The binder covered a surface of S-adenosylmethionine decarboxylase proenzyme from Phascolarctobacterium where an arginine-bearing helix lay beside an exposed strand edge, with an acidic turn between them. All structures and binding effects described here were computed predictions, and none was measured.

Target sequence: MQPKKFTGKLIAIDMYNCGVNEVNDTEKAKTLLQEGCDKYQMNSRELLVCQEEGQSEYSISALCKQGHVTLHVYPKLGFIAADIFSCYDDADPAGMARYLRSAFDCDKAKITLLDRGDFGSKYDMKPNHRSNIKFIRRTQNVTKNVGAQLKKMMLKPRGI

Starting binder, 82 residues: GLRPIRAVLKVEIITPNGEIVKVDLIKDMTYDDKKVSKEEATKMGFDAMEGLKNEVRAIAEKLSTPDKPAEIHVTKPEIEIN

From the binder's helix, K38 reached the target's acidic D105 and D107, T42 and K43 lay against target R98, and F46 nestled among nonpolar residues between the target's helix and strands. On the binder's third strand, P77, I79 and I81 made backbone hydrogen bonds to target L113, I111 and A109, respectively. Each variant was made from, and compared with, the best design so far, called the reference.

## Variant 1: E80Y

Binding was modelled for E80Y, which neither helped nor hurt. On the third strand, the glutamate had only grazed target A109. The tyrosine rested on target K110, and binder E78 settled against target T112 as the pose shifted. These contacts apparently added little, and the starting design remained the reference.

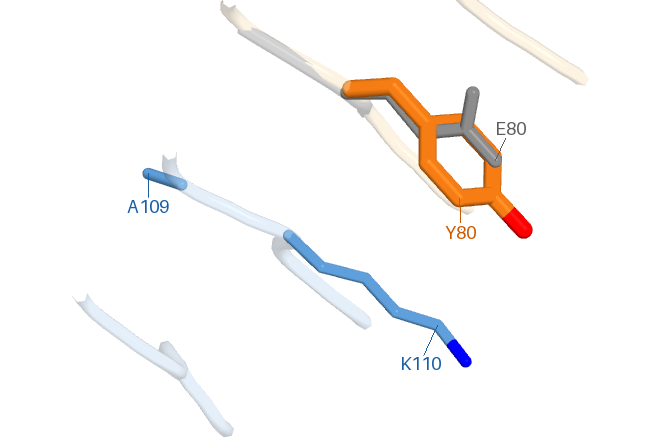
E80Y beside target A109 and K110, with the old side chain in gray, the new one in orange and target residues in blue. Only one of the repeated predictions is pictured each time, with dashes for its possible hydrogen bonds; the text goes by what most predictions agree on, which may be fewer bonds.

## Variant 2: K22P and E39D

With K22P and E39D, the predicted interaction was reinforced. Position 22, on the second strand, had no lasting target contact before or after. In the helix, E39 had only brushed target R98 and S102, whereas the shorter aspartate formed a salt bridge with R98 and a backbone hydrogen bond to S102. The binder also shifted, bringing its A60 to target Y123 and its E61 to target K122 and Y123. A better-placed negative charge is a plausible explanation, although neither swap was tested alone. Both were carried forward.

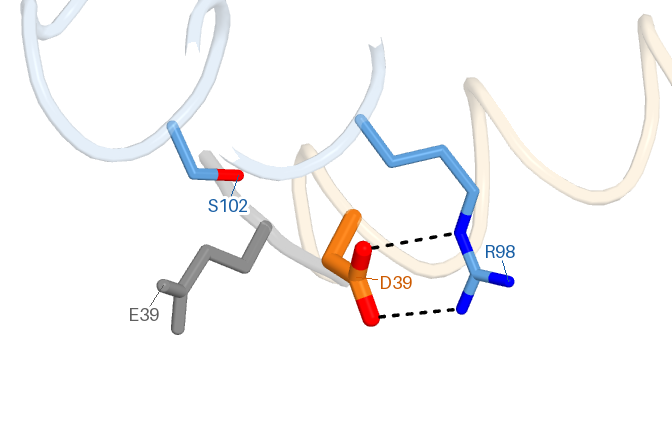
E39D with target R98 and S102.

## Variant 3: A41S

The A41S variant, built from the new reference, was predicted to be much the stronger binder. The helix alanine had scarcely reached target R101, but serine hydrogen-bonded to it. The pose adjusted, and binder K38 packed against target S102 and C106, while some other contacts lapsed, including the bond from binder D39 to target S102. A hydroxyl probably suited this spot because it could accept a hydrogen bond from arginine while adding little bulk. This variant became the reference.

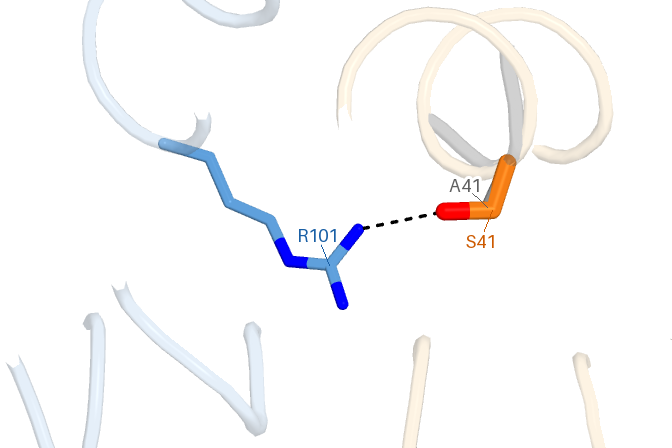
A41S with target R101.

## Variant 4: K43R and R57P

Binding was computed for the helix swaps K43R and R57P, which together made little difference. Arginine at 43 lay against target R98 as lysine had, but also approached the like-charged target K144. Proline at 57 gave up faint contacts with target Y123 and M125, and binder K53 and V56 also left M125. Those contacts may have been dispensable. Neither swap was kept.

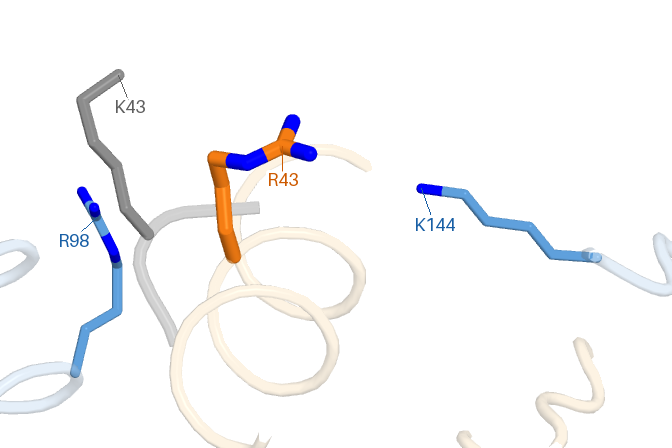
K43R with target R98 and K144.

## Variant 5: S41W

Because of S41W, the modelled interaction was severely undermined. Tryptophan leaned on target R101 without replacing serine's hydrogen bond. The binder moved, and its K38 lost packing against target S102 and D105. The large ring probably both removed a useful polar partner and displaced neighbouring contacts. The reference kept S41.

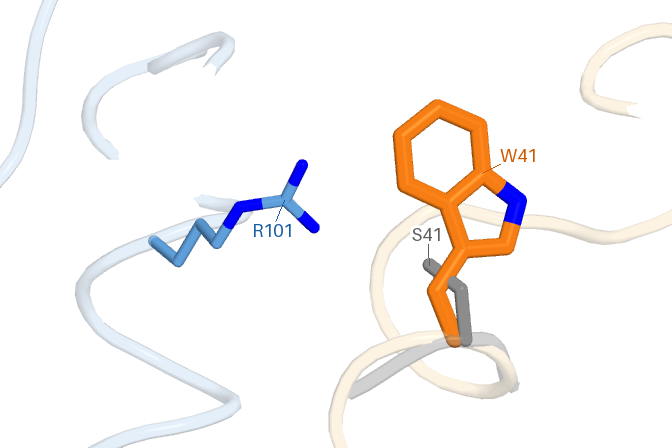
S41W with target R101.

## Variant 6: K38N and H73E

The variant carrying K38N and H73E was expected to bind far more weakly than the reference. Asparagine at helix position 38 preserved hydrogen bonds with target R101 and C106, but lost lysine's salt bridge, hydrogen bond and packing with target D105. On the third strand, H73 had merely skimmed target K126, P127 and N128, and glutamate found no steady partner. Losing a long, positive side chain at the acidic turn seems the likelier cause, though the swaps were not separated. Both were dropped.

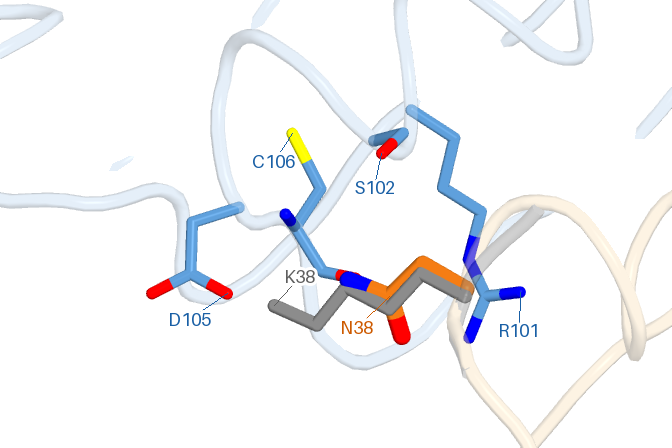
K38N with target R101, S102, D105 and C106.

## Variant 7: S41D and K43M

The helix swaps S41D and K43M were evaluated together, and they hurt predicted binding. Aspartate made a salt bridge with target R101 in place of serine's hydrogen bond, and methionine maintained the packing on target R98. Meanwhile, binder I81 lost its contact with R101, and binder E80 lost its salt bridge to target K108. A new charge pair therefore did not guarantee a gain, although either swap could have been responsible. The reference stood.

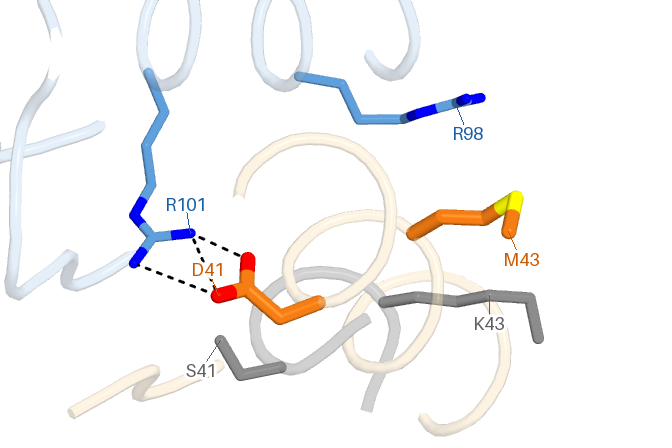
S41D and K43M with target R98 and R101.

## Variant 8: D32L

With D32L, the computed interaction was undermined. Neither side chain at this second-strand position held a contact with the target. The pose changed nonetheless, with binder A60 and I72 engaging target Y123 as packing around target M125 fell away. These contacts did not clearly explain the decline, and D32 was retained.

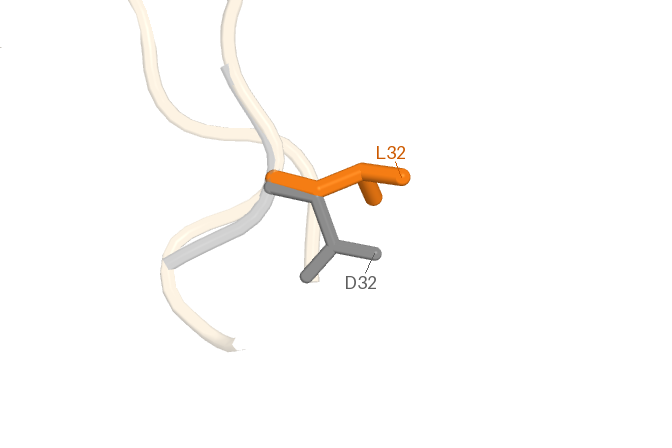
D32L, with no target residue near enough to be drawn.

## Variant 9: P77A

Built from the reference, the P77A variant was predicted to be the stronger binder. Alanine kept both the backbone hydrogen bond and the packing that proline had made with target L113. Binder E78 gained contact with target T112, while contacts with target K122 and M125 were lost. Proline restricts the backbone and often fits strands poorly, so alanine may have let the third strand pair more comfortably. This variant became the reference.

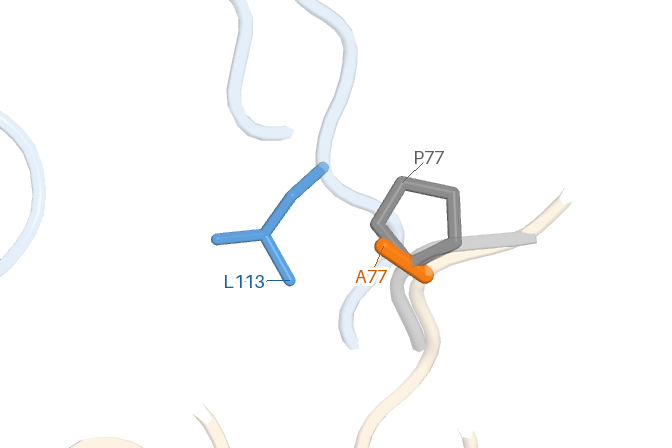
P77A with target L113.

## Variant 10: M49W

Binding was modelled for M49W, which weakened it. Both methionine and tryptophan at this helix position rested on target L113, so the contacts offered no clear cause. The pose did shift, perhaps because a rigid ring fitted less easily than a flexible chain. The swap was discarded.

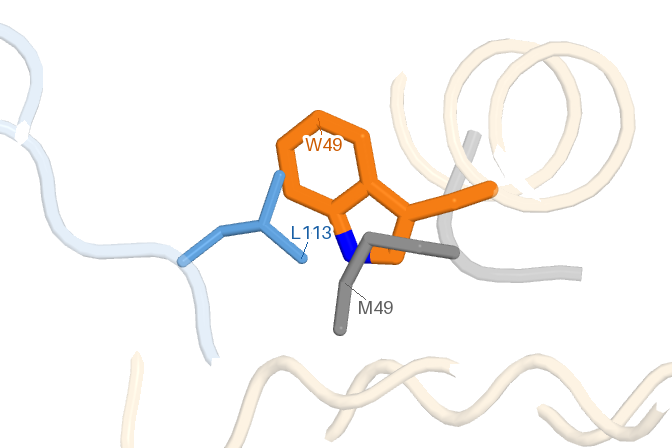
M49W with target L113.

## Variant 11: I26V

After I26V, the predicted interaction was about as strong as before. Isoleucine on the second strand had no consistent target partner, and valine only brushed target R138 and T139 in a shifted pose. Such glancing contact presumably counted for little, and the reference kept I26.

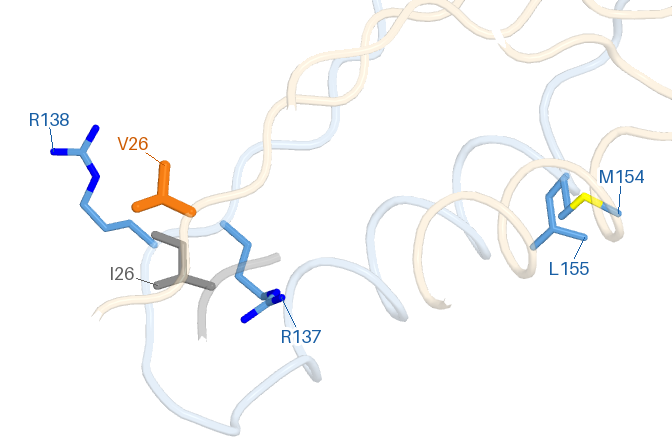
I26V with target R137, R138, M154 and L155.

## Variant 12: E19D and K76G

The variant with E19D and K76G was computed to bind neither more strongly nor more weakly than the reference. On the second strand, aspartate came just within reach of target H129 and R158, where glutamate had made no steady contact. Position 76, on the third strand, stayed clear of the target, though binder E78 slipped off target T112. Neither swap was carried forward.

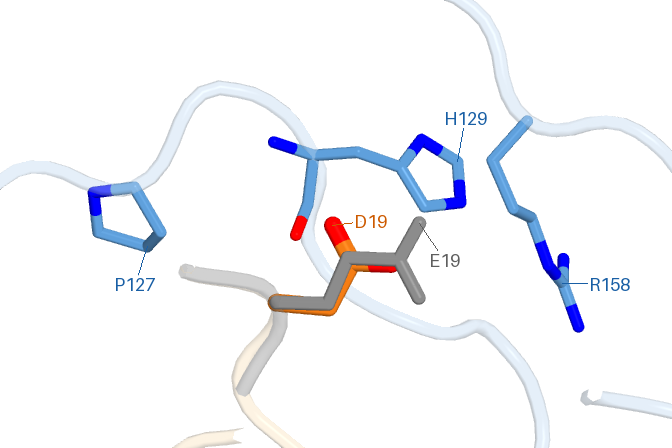
E19D with target P127, H129 and R158.

## Variant 13: K43R

K43R was evaluated alone, and it neither helped nor hurt predicted binding. Arginine preserved the helix's packing against target R98 while placing its own positive charge close to that residue's. In keeping with variant 4, either long, basic side chain seemed acceptable here. The reference was unchanged.

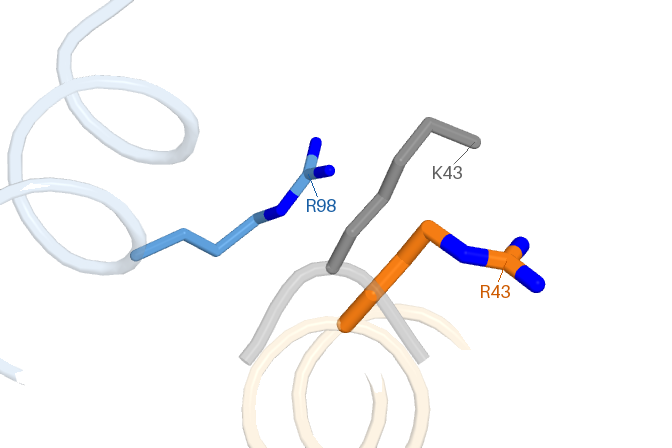
K43R with target R98.

## Variant 14: I81F

Because of I81F, the predicted interaction was badly undermined. Near the end of the third strand, isoleucine had packed against target R101 while its backbone bonded to target A109. With phenylalanine, the binder could not be placed reliably, so its new contacts were unknown. The aromatic ring may have been too large for a space that suited a compact, branched side chain. I81 stayed.

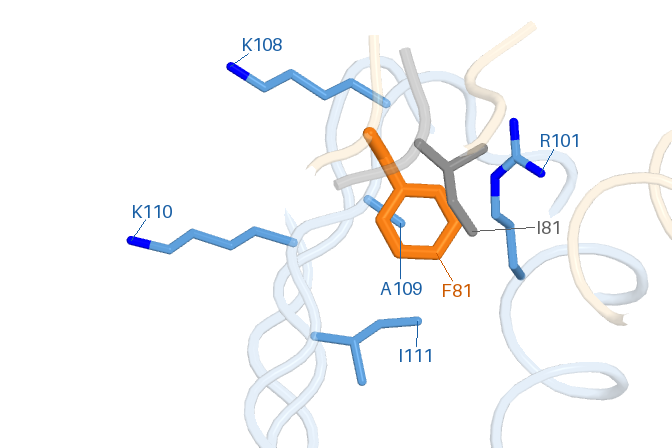
I81F, laid onto the reference pose, with target R101, K108, A109, K110 and I111.

## Variant 15: L25I and T42F

The variant combining L25I and T42F was predicted to be the weaker binder. On the second strand, isoleucine gained packing on target R137, where leucine had no stable contact. In the helix, phenylalanine lay against target A97, R98 and I111 but forfeited threonine's hydrogen bond to target R101. Binder F46 lost contact with target A97 and R98, and binder I79 with target L113. The new ring may have competed with F46 for space, although L25I could also have contributed. Neither swap was kept.

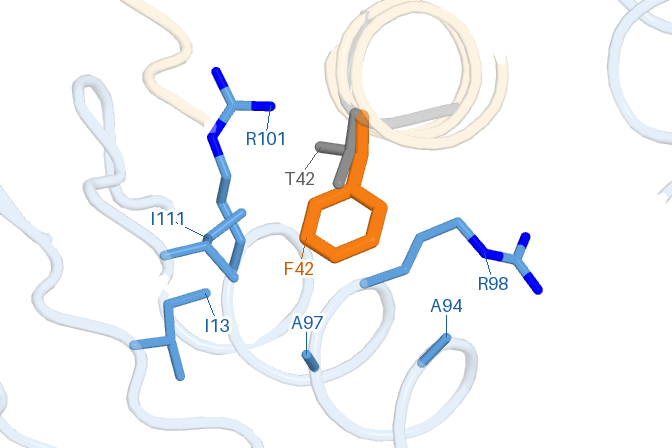
T42F with target I13, A94, A97, R98, R101 and I111.

## The best design and what the target favored

Variant 9 was the best overall. It carried K22P, E39D, A41S and P77A, had a confidently modelled interface, and was predicted to bind far better than the start.

Final sequence: GLRPIRAVLKVEIITPNGEIVPVDLIKDMTYDDKKVSKDESTKMGFDAMEGLKNEVRAIAEKLSTPDKPAEIHVTKAEIEIN

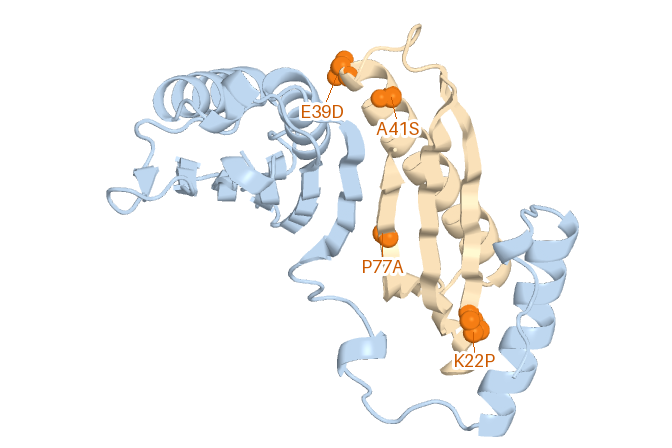
The whole final complex, with the target in pale blue, the binder in pale orange and side chains that differ from the start as orange spheres.

The predictions favored a binder helix with polar groups matched closely to the target. That meant a long, positive K38 for target D105, an acidic D39 for target R98, and small hydroxyl side chains at 41 and 42 for target R101. Of these, only serine 41 was supported by swaps made alone. Further along the helix, F46, which was never varied, filled the nonpolar patch around target I11, A94, A97, I111 and L113, and flexible M49 was preferred to tryptophan.

Alongside the helix, the predictions favored a strand paired with target A109, I111 and L113, with alanine rather than proline at binder position 77 and isoleucines at 79 and 81. Glancing contacts at the margins brought little, although D32L showed that a residue away from the target could still matter. The changes to avoid, by these predictions, were large aromatic rings at binder positions 41, 49 and 81 and probably 42, and most likely any loss of the positive charge at 38.